Student: A phenylalanine sits among charged and polar side chains at this site on RecX, a regulatory protein from Vibrio vulnificus. The target sequence is: MHHRFTPPMMSCKDTAIQLLSRRDHGQYELRQKLTVKGYASQDIESAMHFCLEHGYLDDLRYAKSQIRQHVGKGHGERRIRQELSLKQVSDSVVENAFAEEPQDWFELAKSVAMKKFNGVKAKEQKEYAKQVRFLQYRGFSFEQIRYALSDEA

The starting binder, a nanobody, is: EVQLVESGGGLVQPGGSLRLSCAASGFTFSDYIMSWVRQAPGKGLEWVATISNDGGLTDYVDSVKGRFTISRDNAKKSLYLQMNSLRAEDTAVYYCARVDFGGGLGKYRGQGTLVTVSS

The predicted pose of the binder on its target:
Amino acid sequence: MHHRFTPPMMSCKDTAIQLLSRRDHGQYELRQKLTVKGYASQDIESAMHFCLEHGYLDDLRYAKSQIRQHVGKGHGERRIRQELSLKQVSDSVVENAFAEEPQDWFELAKSVAMKKFNGVKAKEQKEYAKQVRFLQYRGFSFEQIRYALSDEA
Amino acid sequence: EVQLVESGGGLVQPGGSLRLSCAASGFTFSDYIMSWVRQAPGKGLEWVATISNDGGLTDYVDSVKGRFTISRDNAKKSLYLQMNSLRAEDTAVYYCARVDFGGGLGKYRGQGTLVTVSS
């Protein structure tokens, strides 16, 4: 025999709305949060459908917001794509989001390099490789990194 | 004194595979970022792939991503390019290039090895 005390929980829908009121989420991230909070699958899908129907949940809007935030942190396109993939945003939505949030990745890489290295150019090969590694982890392509680290008159 | 010698090129049909090798000497190979670059007939030099000095990080031009794999063996002072699903537009002379600080790709490269992709 079970004795259970179950304190009142907000409905799954109300919890979803509360989470979305703080910031945008993608569909996968919201579903995961509701699952961790212990809601039943059918309640989660009902809440998700409600939020989609009312425009509270929108993967394209989420992806565009994430691009802007990551650019502000100095992250390159490749890292942003990786982060969106981890949140299971579909490829088509990701491509649309980048098309609607155009960025100058070459200039971003250059500005990130200037901030990190204070304009100091590598004087030896191991330092150059370290600077390249940092910018690769930030998500820039090798061509963007070469531009960012090049000597320009 | 820096020597880079490419090999493994040849004639292959579309959809085929080739593995390019580059033997390096005259410098501390494990200190350098290495690249493959290519030059198609009548075209300028195009960067293809880059690998970090320890081999842990790689990057590719979009047109070869998923089809080509760059690798290195620092003990053997060798650089490799595995090329799969080859296309006619991959036809080029392929060069092994050492990336110097400052990012230059042209100063230290080998003689090249010709890859021809044709029916």

How do they meet?

Tutor: That phenylalanine, the target's F142, lies against the binder's W47, T50, D59 and V99, with the target's R78, R133 and R146 also at the interface. Numbering runs sequentially along each chain, without an antibody scheme. All structures and binding changes here are computed, and none is confirmed by measurement.

Student: Each step modifies the best binder so far, the parent sequence. Does T to Q at position 58 give the target a stronger partner?

Tutor: No, an equivalent one is predicted, so the parent sequence stays. In CDR2, T58 only grazes the target's Q136, and glutamine finds no lasting contact.

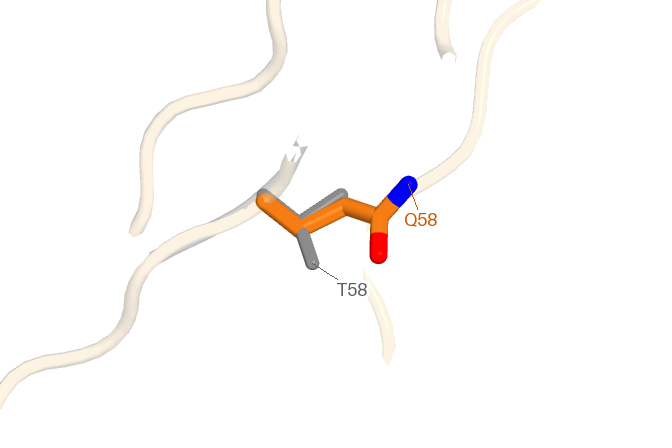
T to Q at position 58, with the old side chain gray and the new orange; target residues, blue in close-ups, are too distant to appear. In every panel, a dashed line is a polar contact in that particular model; only those that persist from model to model count as bonds in the text.

Student: How do N to I at position 53 and G to E at position 103 together alter recognition?

Tutor: Predicted recognition worsens, and both are dropped. Position 53 trades a hydrogen bond to the target's R133 for packing on A129. Position 103 loses its backbone hydrogen bond to the target's R146, and neighbouring CDR3 contacts with Q125 and R146 disappear. Either substitution could be responsible.

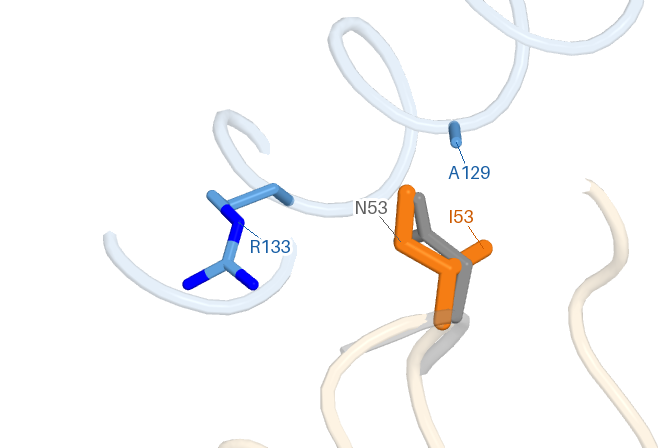
N to I at position 53, with the target's A129 and R133.

Student: Does N to P at position 53 help or hurt?

Tutor: It helps slightly in the prediction and is kept. Proline also exchanges the hydrogen bond to the target's R133 for contact with A129. Its ring may suit that small nonpolar neighbour while stiffening CDR2.

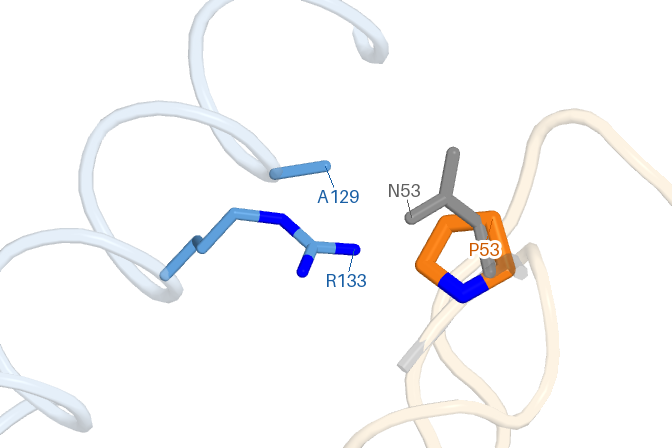
N to P at position 53, with the target's A129 and R133.

Student: Would the variant with S to D at position 30 bind less well than the parent sequence?

Tutor: No, it is expected to bind about as well, and is not adopted. Neither side chain holds a contact with the target from this CDR1 position, though some contacts shift elsewhere.

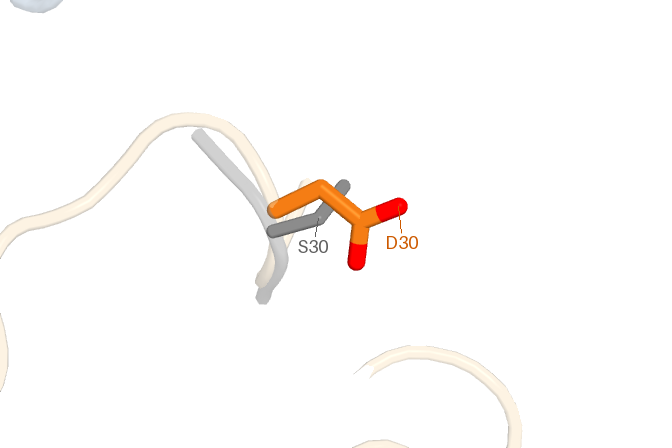
S to D at position 30, with no target residue near enough to draw.

Student: Do T to V at position 50 and D to W at position 59 make a stronger partner?

Tutor: No, a far weaker one is predicted, so neither stays. Valine rests on the target's F142 as threonine does. Tryptophan lies against the target's S141 and F142, but gives up aspartate's salt bridge to R78 and hydrogen bond to the F142 backbone. That loss is a plausible cause, although the substitutions are not separated.

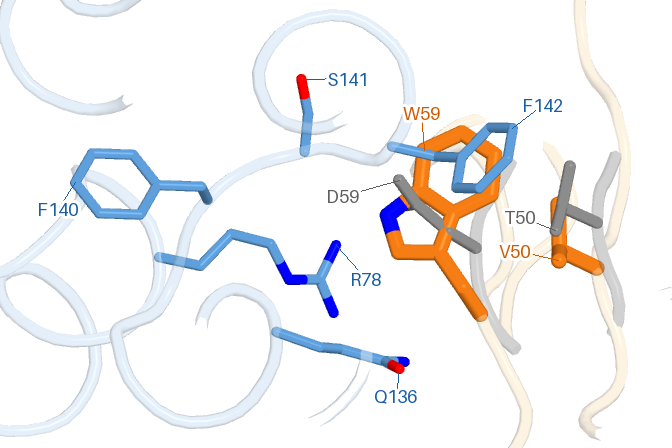
D to W at position 59 and T to V at position 50, with target residues including R78, S141 and F142.

Student: How does G to W at position 103 change recognition?

Tutor: Modelled recognition worsens, so glycine remains. Its backbone hydrogen bond to the target's R146 vanishes, and tryptophan gains no stable contact. Glutamate also loses that bond, suggesting that this part of CDR3 needs glycine's smallness or flexibility.

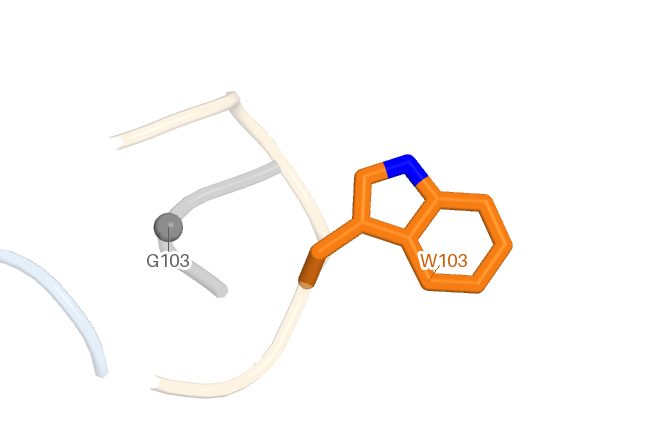
G to W at position 103, with the old binder overlaid on the new pose and no target residue within drawing range.

Student: Does F to D at position 101 help or hurt?

Tutor: It is predicted to hurt and is discarded. In CDR3, F101 lies along the target's K123, E124, Q125 and Y128. With aspartate, the binder adopts a different pose, where this residue meets the target's D24, Y62, S65 and Q66. A short, charged side chain may fit the original patch poorly.

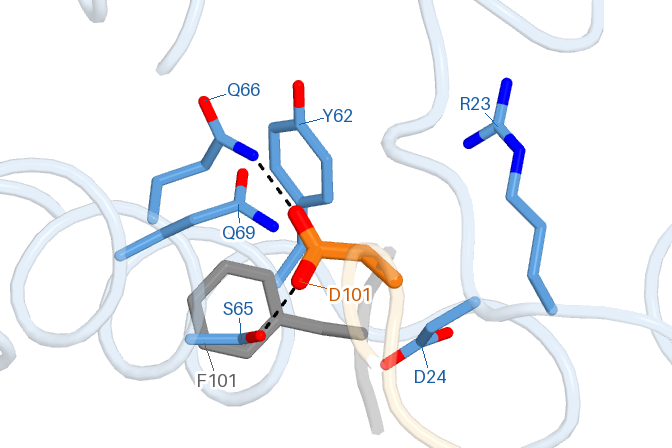
F to D at position 101, with the old binder overlaid on the new pose near the target's D24, Y62, S65 and Q66.

Student: Would combining S to D at position 30 with G to D at position 104 weaken binding?

Tutor: No, computed binding improves, and both enter the parent sequence. Position 30 still has no lasting contact, while D104 brushes the target's R146, where glycine has no steady partner. Since D30 alone changes little, D104 probably matters more, perhaps through charge attraction, but so faint a contact leaves the reason uncertain.

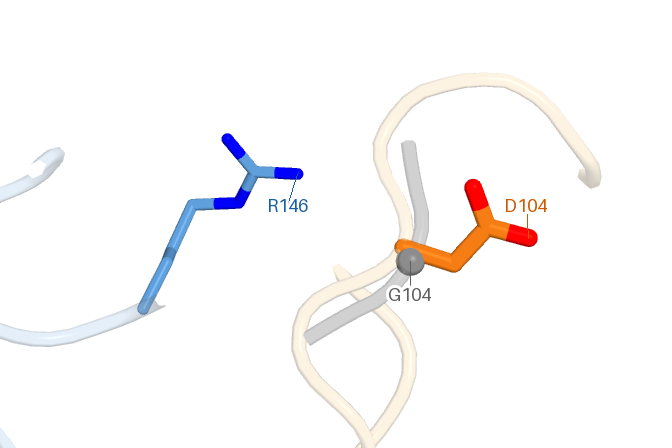
G to D at position 104, with the target's R146.

Student: Does I to F at position 33 give the target a stronger partner?

Tutor: No, the prediction is a far weaker one, so isoleucine stays. From CDR1, it nestles among the target's Y128, A129, V132 and F142. Phenylalanine keeps only A129 and V132, and the binder's P53 loses its contact with A129. The larger, flat ring probably fits this hydrophobic patch badly.

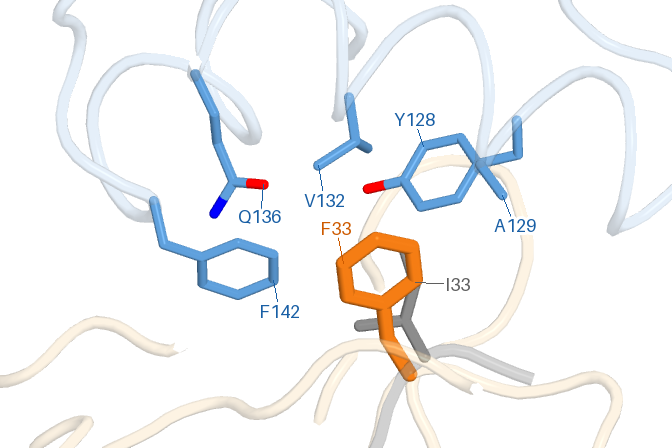
I to F at position 33, with target residues including Y128, A129, V132 and F142.

Student: What does S to Q at position 52 do to recognition?

Tutor: Predicted recognition improves, and Q52 is carried forward. Serine makes no lasting contact from CDR2. Glutamine hydrogen-bonds to the target's A129 backbone and to Q136, and leans on R133, so its longer polar side chain seems to bridge a gap. The binder's D31 also gains a salt bridge to the target's K126.

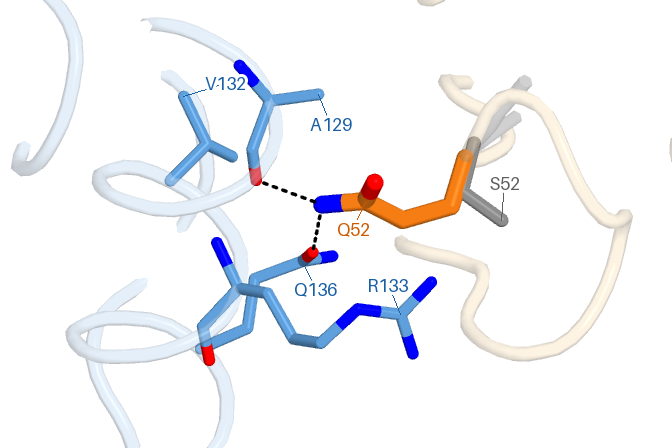
S to Q at position 52, with the target's A129, V132, R133 and Q136.

Student: Does D to K at position 31 help or hurt?

Tutor: Neither, by prediction, so aspartate remains. Lysine loses the salt bridge to the target's K126 and only skims Q125, while the binder's F101 gains contacts with Q125. Those may compensate, or the bridge may contribute little.

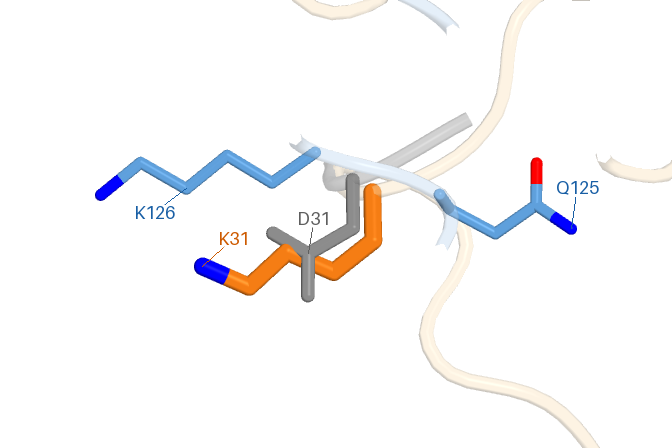
D to K at position 31, with the target's Q125 and K126.

Student: Would the variant with D to Y at position 59 bind less well?

Tutor: Yes, far less well in the prediction, and it is dropped. Tyrosine contacts the target's V132, Q136 and F142, but forfeits the R78 salt bridge and the hydrogen bond to the F142 backbone. Tryptophan loses these too, suggesting that aromatic packing cannot replace this carboxylate.

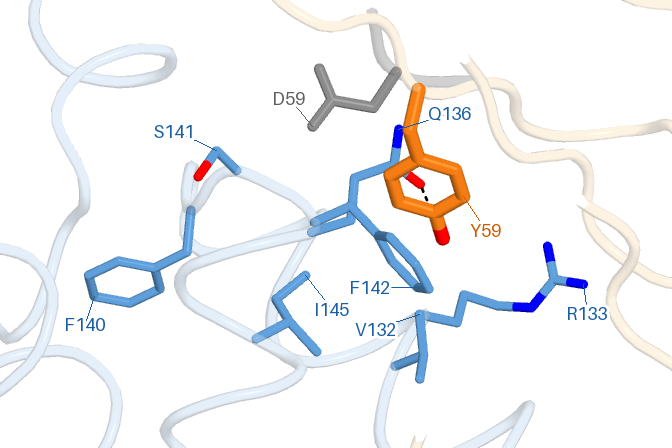
D to Y at position 59, with target residues including V132, Q136 and F142.

Student: Does F to Q at position 101 make a stronger partner?

Tutor: No, a comparable one is expected, and phenylalanine stays. Glutamine covers much the same patch, hydrogen-bonding to the target's Q125 and K123 backbone. An aromatic ring thus seems optional, and glutamine's length or neutrality may be what aspartate lacks.

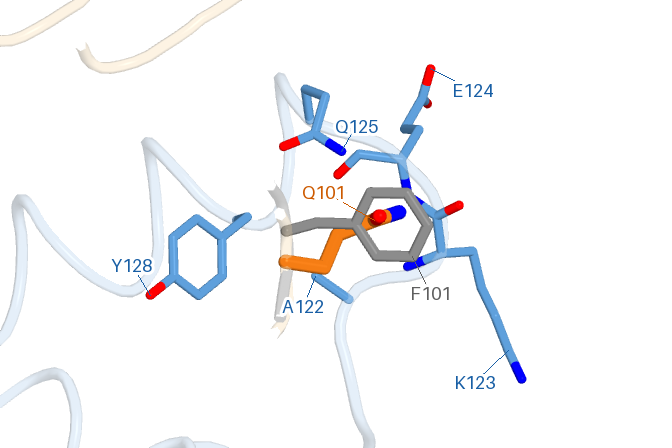
F to Q at position 101, with the target's A122, K123, E124, Q125 and Y128.

Student: How does S to Y at position 35 alter recognition?

Tutor: Computed recognition worsens, so serine is retained. Tyrosine presses against the target's F142, which serine hardly reaches, but the binder's V99 loses its own contact there, and the binder's D31 parts from the target's K126. The added bulk probably disturbs existing packing.

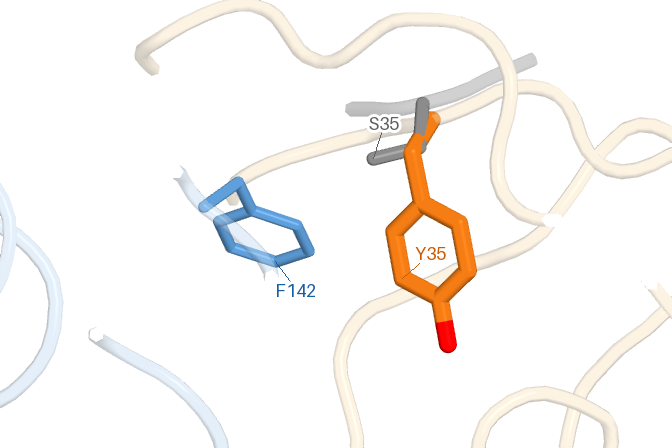
S to Y at position 35, with the target's F142.

Student: Does Q to I at position 52 help or hurt?

Tutor: It hurts predicted binding, so glutamine stays. Isoleucine only grazes the target's V132, R133 and Q136, and its side chain cannot form hydrogen bonds. As with serine, the comparison suggests that this position needs both reach and polarity.

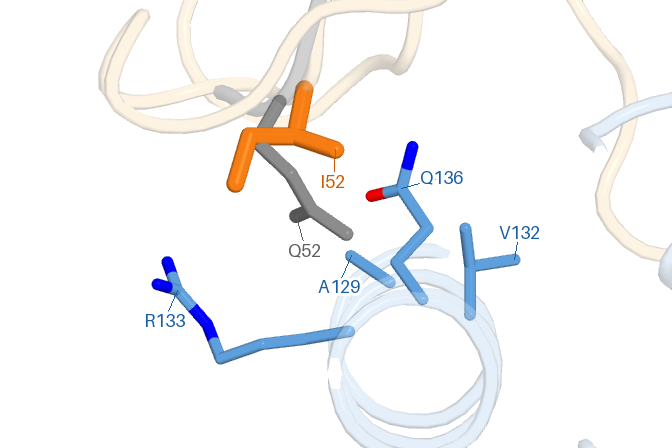
Q to I at position 52, with the target's A129, V132, R133 and Q136.

Student: Which design is best overall?

Tutor: The one combining S to D at position 30, S to Q at position 52, N to P at position 53 and G to D at position 104. It is predicted to bind far better than the start, with a confidently modelled interface. Its sequence is: EVQLVESGGGLVQPGGSLRLSCAASGFTFDDYIMSWVRQAPGKGLEWVATIQPDGGLTDYVDSVKGRFTISRDNAKKSLYLQMNSLRAEDTAVYYCARVDFGGDLGKYRGQGTLVTVSS

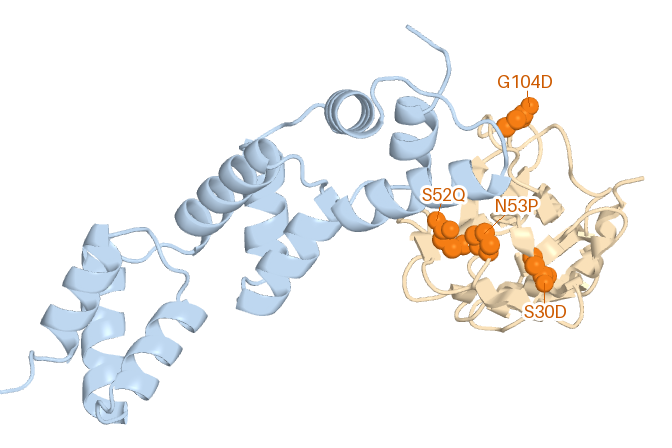
The final complex, with the target pale blue, the binder pale orange and side chains that differ from the start as orange spheres.

Student: What does this target want from a binder?

Tutor: The predictions favor aspartate at binder position 59, linking the target's R78 and F142 backbone, and a branched hydrophobic isoleucine at 33 against the target's Y128, A129 and V132. The binder's W47, T50 and V99 surround the target's F142. Glutamine suits binder position 52, proline is slightly preferred at 53, and 101 accepts phenylalanine or glutamine. Near the target's R146, the predictions favor glycine at binder position 103 and probably aspartate at 104. They argue against giving the binder aromatic bulk at 33, 35, 59 or 103, aspartate at 101, or isoleucine at 52.